# Reshaping a minibinder against MctR

The binder covered two neighboring patches on MctR, a transcriptional regulatory protein from *Rhizobium johnstonii*. One offered exposed phenylalanines and methionine beside a glycine-rich loop, while the other mixed aliphatic side chains with threonines and charged residues.

Target sequence: MTERPKIRVLLIDNHPLVLDGLKAVLETFDHIEVAGTAGLAQTGLEIGRQILPQVVLMDINMPKLSGIDAIELFRNELPQARVVMLSMHDSREYISSSVMHGAAGYILKDVSTDEIVSAIETVAGGGTYFSSGVFDALMGERVEEGSDPLTPRERDILGLIVAGRSNKEIAETLGITSATAETHRKNLKKKLGITTTAGLIRYALDHGIVSKVG

Starting three-helix binder: SPEEEDMEEAEDAIVLLVELTLKVQKEQTREAAEHAIEIMEALMKIDAEDGMGLAYQLVKNFYEAMKAQYANWKARNQ

Co-folded model of the target and the binder:
Amino acid sequence: MTERPKIRVLLIDNHPLVLDGLKAVLETFDHIEVAGTAGLAQTGLEIGRQILPQVVLMDINMPKLSGIDAIELFRNELPQARVVMLSMHDSREYISSSVMHGAAGYILKDVSTDEIVSAIETVAGGGTYFSSGVFDALMGERVEEGSDPLTPRERDILGLIVAGRSNKEIAETLGITSATAETHRKNLKKKLGITTTAGLIRYALDHGIVSKVG
Amino acid sequence: SPEEEDMEEAEDAIVLLVELTLKVQKEQTREAAEHAIEIMEALMKIDAEDGMGLAYQLVKNFYEAMKAQYANWKARNQ
């Protein structure tokens, strides 16, 4: 077997039992090294400077400096270390804030050891990782049927938006002015009750709307 | 307000980006990764025209992460 370099991990959690348990479990894997542990985010940053971890598993609720606020400090002062939140909390606000501050992942603490290892591997390789319950928490209780059927023209416009076309490109493709294309985009948002571009793209994906025009 | 609109766009972008990431995690296919990359590229192009906000930075970060994952997958299969 070829030797592969160990992934160096820092564990940060203000519960000593969690640290001890995670360290013991992770150390059963030959390709993972728990290079340090810390009970506070500030202590963790100091240790991180010494051990230069690739992945930081960080709890959210810690005294003095929350794990969410700490993400930004790690991003600024130790940018090679990628932070994954490991949390009991599935609230939309915690997940959204963690991602907003630059977390490379969010894992609920009720996941298996194999999932924690998969997250470490993915994030060490430069990717992002989320446990499966995270999307449901971000959506909350919202389960909506589709809104009004789009007209064929509205579908054409939405398809071009999803394809990344500018208002000028949409106008040229459809044989209309750029001002008219912008009006259609605004009316489309209003008809669907969607205020954001990301929301429009999600709607199109959910309803199989794709560009028919090259 | 402009700050509220930025935050609203960023929050919807997070939902979309997490959904795409989870789909790729679950499917583990080239097709899923390429599709997610295309969607992120389209979103970055649109947001660049409207100015740089929180959503753009989030999308760019996820885009670069997805490309890194896809590149690693391709290298292992060579």

All structures were computed, so every effect on binding is a prediction rather than a measurement. Each design added several swaps to the working design, the best one so far. Below, residue numbers up to 78 refer to the binder and higher numbers to the target.

## Design 1: Leu22Ile, Ala42Ser, Glu49Asp

Leu22 on helix 1 lay against the target's Phe130 and Phe135. On helix 2, Ala42 grazed Val162 and Glu49 touched Ser166. Swapping all three left predicted affinity about the same.

Ile22 kept both phenylalanines and added Ser132, and Ser42 hydrogen-bonded to the Val162 backbone. The shorter Asp49 lost contact, perhaps offsetting these gains.

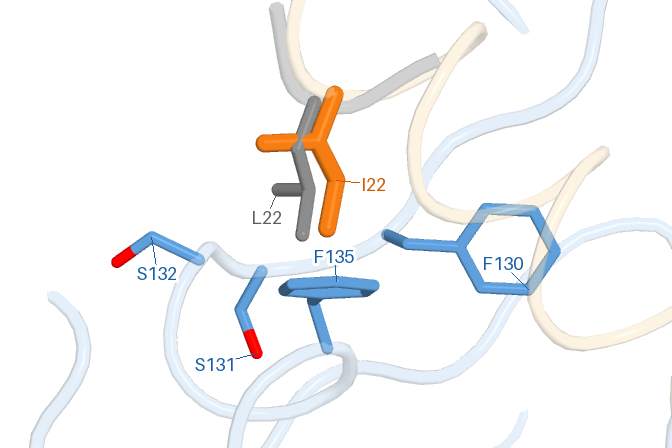
Leu22Ile beside Phe130, Ser132 and Phe135, with the old side chain gray, the new one orange and target residues blue. Throughout, dashed lines are the polar contacts of just the one model drawn; the text follows the consensus of the predictions, so the two can differ.

## Design 2: Glu19Gln, Leu22Gln, Ala65Gly

Glu19 formed a salt bridge with Arg202 but sat near the like-charged Asp206. Leu22 covered the phenylalanines, and Ala65 on helix 3 met Gly127. The calculation had no clear preference for this design.

Gln19 hydrogen-bonded to Asp206, and Gln22 to the Phe130 and Ser131 backbone. Reduced packing at positions 22 and 65 may have canceled any benefit.

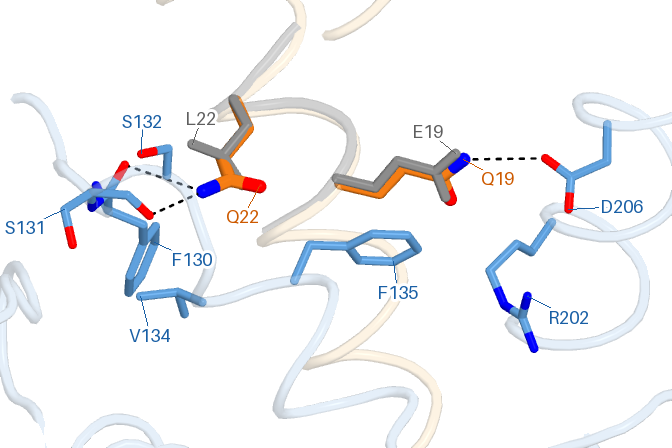
Leu22Gln and Glu19Gln with Phe130, Ser131, Phe135, Arg202 and Asp206.

## Design 3: Met7Tyr, Glu8Tyr, Val18Phe, Ala65Tyr

Aromatic rings replaced Met7 against Met100, Glu8 against Thr195 and Thr196, Ala65 against Gly127, and Val18 among Phe130, Phe135 and Leu138. Predicted affinity decreased sharply.

No reliable bound arrangement emerged. Crowding at the already enclosed position 18 was a plausible cause, though any of the swaps could have contributed.

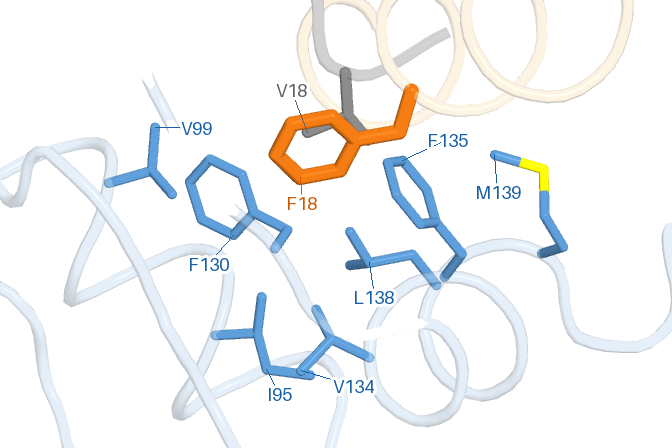
Val18Phe among Phe130, Phe135 and Leu138.

## Design 4: Asp12Tyr, Glu49Asn, Leu58Trp, Ala65His

Asp12 hydrogen-bonded to Thr196, Glu49 met Ser166, and on helix 3, Leu58 touched Val99 and Met100 while Ala65 touched Gly127. The calculation strongly disfavored their replacements.

The binder could not be placed with confidence. Removing aspartate's hydrogen bond while adding three rings may have prevented a close fit.

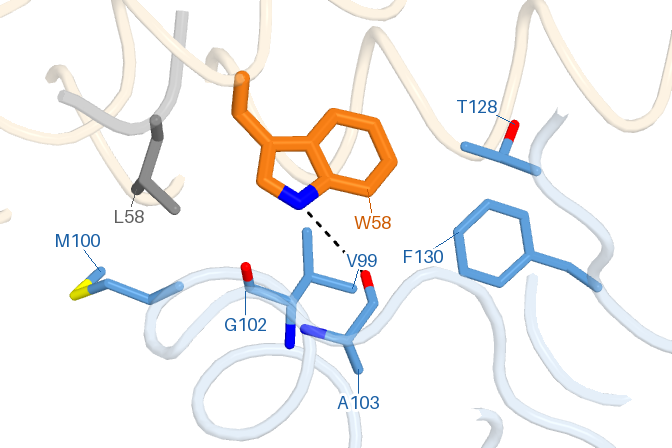
Leu58Trp near Val99, Met100 and Phe130.

## Design 5: Val18Phe, Leu22Met, Phe62Tyr

Val18, Leu22 and helix 3's Phe62 all converged on Phe130, with Phe62 also reaching Val99. The new design was predicted to bind far more weakly.

Its placement was again uncertain. Sharing Val18Phe with design 3 cast suspicion on that swap without isolating it.

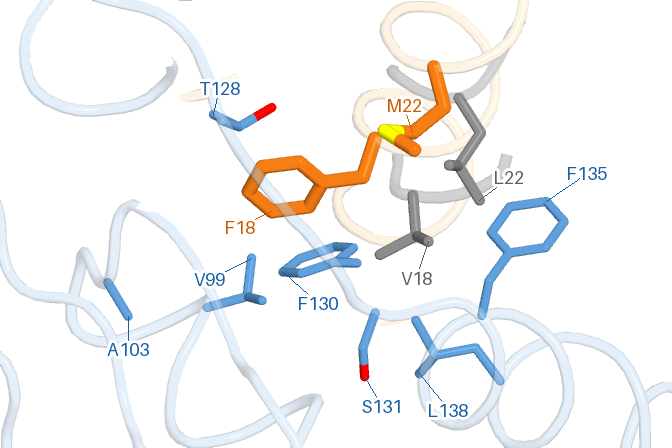
Val18Phe and Leu22Met around Phe130, Phe135 and Leu138.

## Design 6: Lys45Ala, Ala65Ile, Ala68Asn

Lys45 on helix 2 paired with Glu169 and hydrogen-bonded to the Gly164 backbone. Ala65 and Ala68 rested on Gly127 and Gly126. With these swaps, predicted affinity decreased.

Ala45 kept only packing on Gly164, Ile65 still met Gly127, and Asn68 lost contact. The binder's Asn72 also lost its bond to the Gly125 backbone, so missing polar interactions offered a likely explanation.

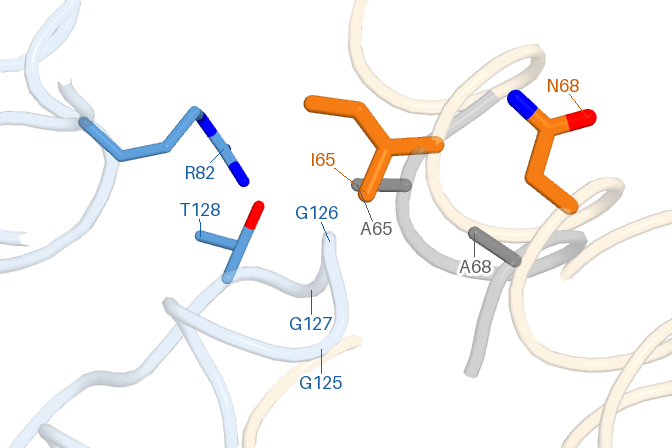
Ala65Ile and Ala68Asn beside Gly125, Gly126 and Gly127.

## Design 7: Glu11Leu, Leu22Ile, Glu38Arg, Ala65Ser

Glu11 on helix 1 skimmed Arg92 and Met100, and Glu38 on helix 2 had no lasting partner. Leu22 and Ala65 met the phenylalanines and Gly127, respectively. The combination was disfavored by the calculation.

Ile22 kept its packing and Ser65 bonded to Arg82 and the Gly126 backbone, while Leu11 and Arg38 hardly engaged. Helix 2 traded several contacts, but no clear cause stood out.

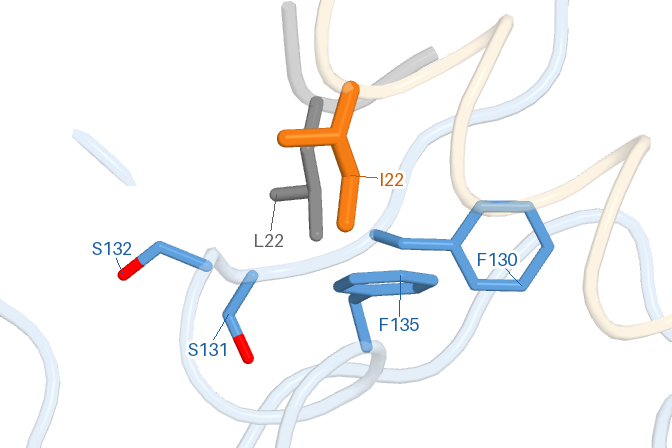
Leu22Ile next to Phe130 and Phe135.

## Design 8: Glu11Leu, Val15Pro, Glu19Gln, Ala65Ser

Val15 and Glu19 both contacted Phe135 and Arg202, Glu11 brushed Met100, and Ala65 met Gly127. Predicted binding was essentially unchanged by the swaps.

Leu11 settled on Met100, Pro15 met Met139, Gln19 kept only Phe135, and Ser65 repeated its hydrogen bonds. Proline usually strains a helix, which may have absorbed any gain.

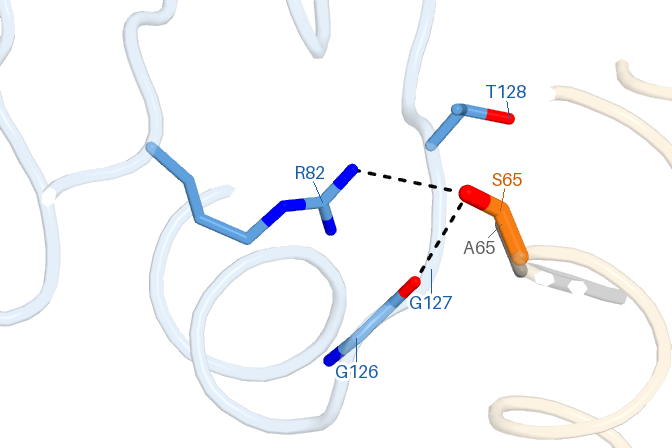
Ala65Ser with Arg82, Gly126 and Gly127.

## Design 9: Glu11Leu, His35Phe, Tyr70Phe

Glu11 only grazed Arg92 and Met100, as helix 2's His35 did Leu205. Tyr70 on helix 3 had no stable contact. Predicted affinity stayed roughly level.

Leu11 leaned on Met100, Phe35 reached Leu205 and Val213, and Phe70 remained unengaged. Extra hydrophobic contact at the margins apparently counted for little.

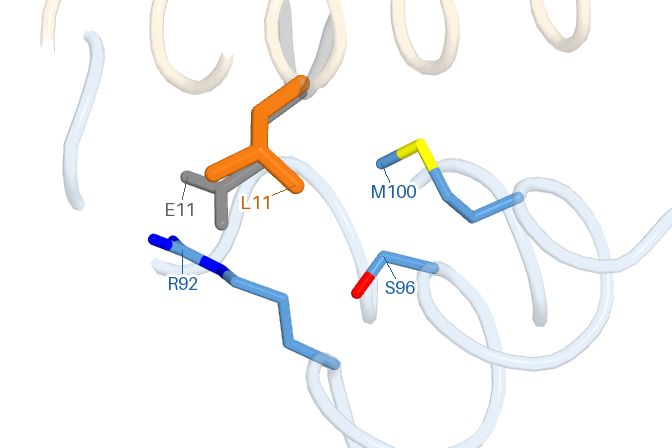
Glu11Leu near Arg92, Ser96 and Met100.

## Design 10: Val18Met, Glu19Val, Leu22Val, Ile39Tyr

Val18, Glu19 and Leu22 surrounded Phe135, and Ile39 on helix 2 touched Leu205. This design was predicted to bind much more weakly.

Met18 reached Ile95 and Val134 but left Phe135, which became the sole partner of both new valines. Tyr39 added Val162 and Ile201. The fit around the phenylalanines probably suffered, consistent with earlier enlargements at position 18.

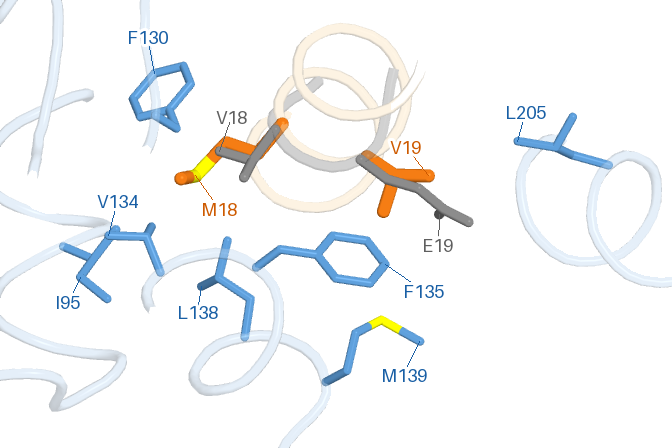
Val18Met and Glu19Val among Ile95, Phe130, Val134 and Phe135.

## Design 11: Glu9Leu, Asp47Thr, Phe62Gln, Gln69His

Glu9 on helix 1 hydrogen-bonded to the Thr197 and Ala198 backbone. Phe62 lay on Val99 and Phe130, Gln69 met Thr122 and Gly127, and Asp47 lacked a partner. Predicted affinity decreased.

The binder shifted: Leu9 and Thr47 made no lasting contact, His69 loosened, and Gln62 exchanged packing for a bond to Thr128. A carboxylate suits the exposed backbone amides at the start of a target helix, so losing Glu9 plausibly contributed.

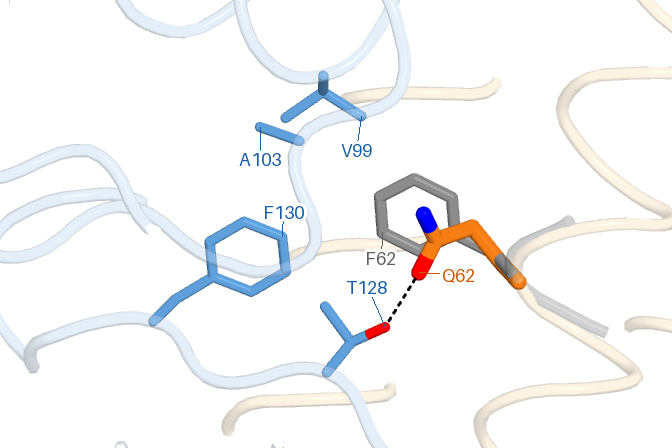
Phe62Gln beside Val99, Thr128 and Phe130.

## Design 12: Glu19Gln, Ala33Tyr, Ile46Gln

The starting sequence was still the working design. Its Glu19 sat by Arg202 and Asp206, while on helix 2, Ile46 touched Ile161 and Thr197 and Ala33 was unengaged. The variant was predicted to bind more tightly and became the working design.

Gln19 replaced a likely repulsion from Asp206 with a hydrogen bond. Gln46 preserved the packing and bonded to Arg185 and the Arg165 backbone, while Tyr33 found no partner. The polar gains may have acted together, since earlier Gln19 designs had only broken even.

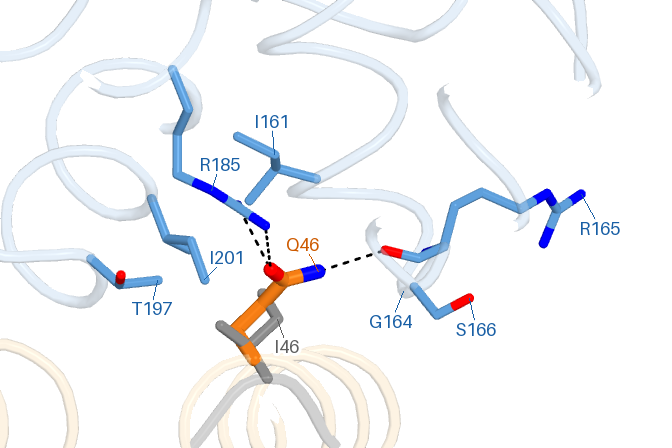
Ile46Gln with Ile161, Arg165, Arg185 and Thr197.

## Design 13: Val15Arg, Gln19Trp, Thr21Phe, Ile39Tyr

Larger residues replaced Val15 and Gln19 against Phe135 and Arg202, Thr21 against Phe130, and Ile39 against Leu205. Predicted affinity hardly moved, and the swaps were dropped.

Arg15 reached Leu138 and Met139, Trp19 added Leu205, Phe21 added Thr128, and Tyr39 added Val162. Placing Arg15 near the positive Arg92 and Arg202, and losing the Asp206 bond, may have balanced the extra packing.

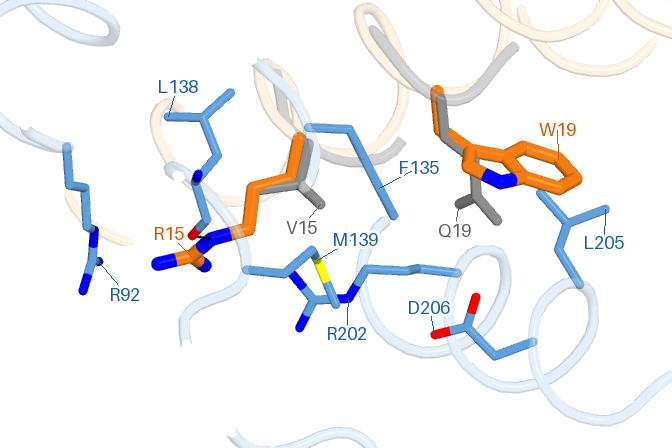
Val15Arg and Gln19Trp near Arg92, Phe135, Arg202 and Leu205.

## Design 14: Leu22Ile, Gln46Ile, Lys67Gln

Leu22 covered the phenylalanines, Gln46 bonded to Arg165 and Arg185, and Lys67 on helix 3 had no steady partner. The calculation slightly favored this set, making it the working design.

Ile22 added Ser132, and Gln67 stayed unengaged. Ile46 kept its packing without glutamine's hydrogen bonds, suggesting these were dispensable. The contacts did not clearly explain the gain, as earlier Ile22 designs had shown none.

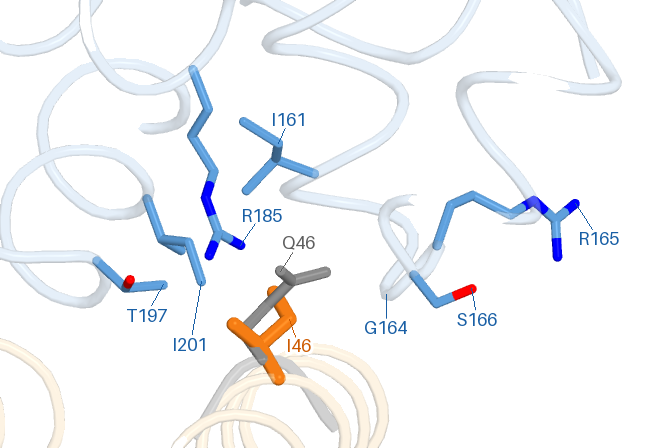
Gln46Ile beside Ile161, Arg185 and Thr197.

## Design 15: His35Phe, Ile46Gln, Asp47Leu, Asp50Glu

Along helix 2, His35 brushed Leu205, Ile46 touched Ile161 and Thr197, and neither aspartate held the target. Predicted affinity increased slightly, and all four swaps were carried forward.

Phe35 rested on Leu205, and Gln46 bonded to Arg185 and the Ile161 and Arg165 backbone. Leu47 remained unengaged. Glu50 formed a salt bridge with Arg185 and a hydrogen bond to Thr197, so its longer reach may have helped.

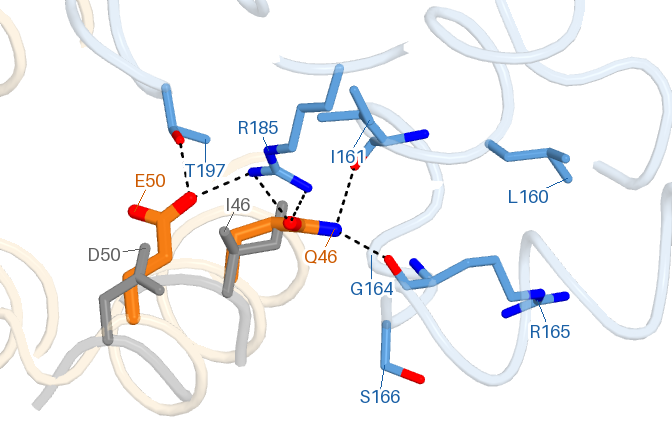
Ile46Gln and Asp50Glu with Ile161, Arg165, Arg185 and Thr197.

## Design 16: Tyr33Ala, Gln46Ile, Glu50Asp

These reversions replaced the unengaged Tyr33 and two partners of Arg185, Gln46 and Glu50. Predicted binding was about the same, so the working design stood.

Ile46 lay against Ile161, Gly164 and Thr197, and Asp50 still paired with Arg185. Packing and the retained salt bridge apparently sufficed.

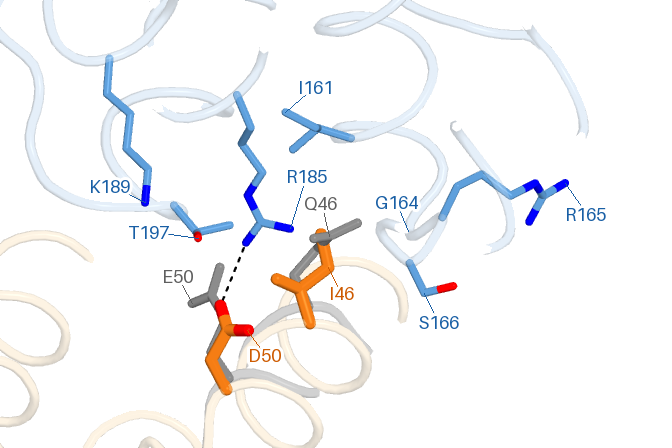
Gln46Ile and Glu50Asp near Ile161, Gly164, Arg185 and Thr197.

## What MctR wants from a binder

Design 15 was the best overall and was predicted to bind far more tightly than the start. It carried Glu19Gln, Leu22Ile, Ala33Tyr, His35Phe, Ile46Gln, Asp47Leu, Asp50Glu and Lys67Gln.

Final sequence: SPEEEDMEEAEDAIVLLVQLTIKVQKEQTREAYEFAIEIMEALMKQLAEEGMGLAYQLVKNFYEAMQAQYANWKARNQ

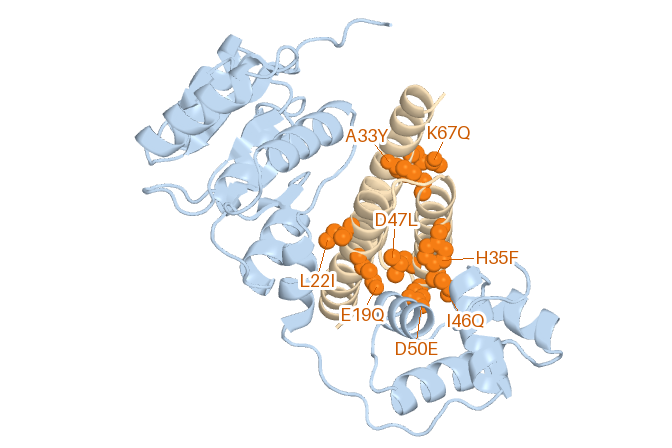
The final complex, with the target pale blue, the binder pale orange and side chains that differ from the start as orange spheres.

Because swaps always came in groups, preferences at single positions remained inferences. The predictions favored a snug hydrophobic cluster around the target's Phe130 and Phe135: valine at binder position 18, isoleucine or leucine at 22, and phenylalanine at 62. Ile14 covered Val99 and Met100, while Leu16, Ile39 and Leu43 covered the helix bearing Ile201 and Leu205.

Around this core, they favored Glu9 against the Thr197 and Ala198 backbone, Asp12 by Thr196, neutral Gln19 between Arg202 and Asp206, and an acid at 50 facing Arg185. Position 46 accepted glutamine or isoleucine, and small residues suited 65 and 68 beside the glycine-rich loop. The calculation disfavored designs that enlarged Val18, put bulk at 65, or replaced Glu9, Lys45 or Phe62.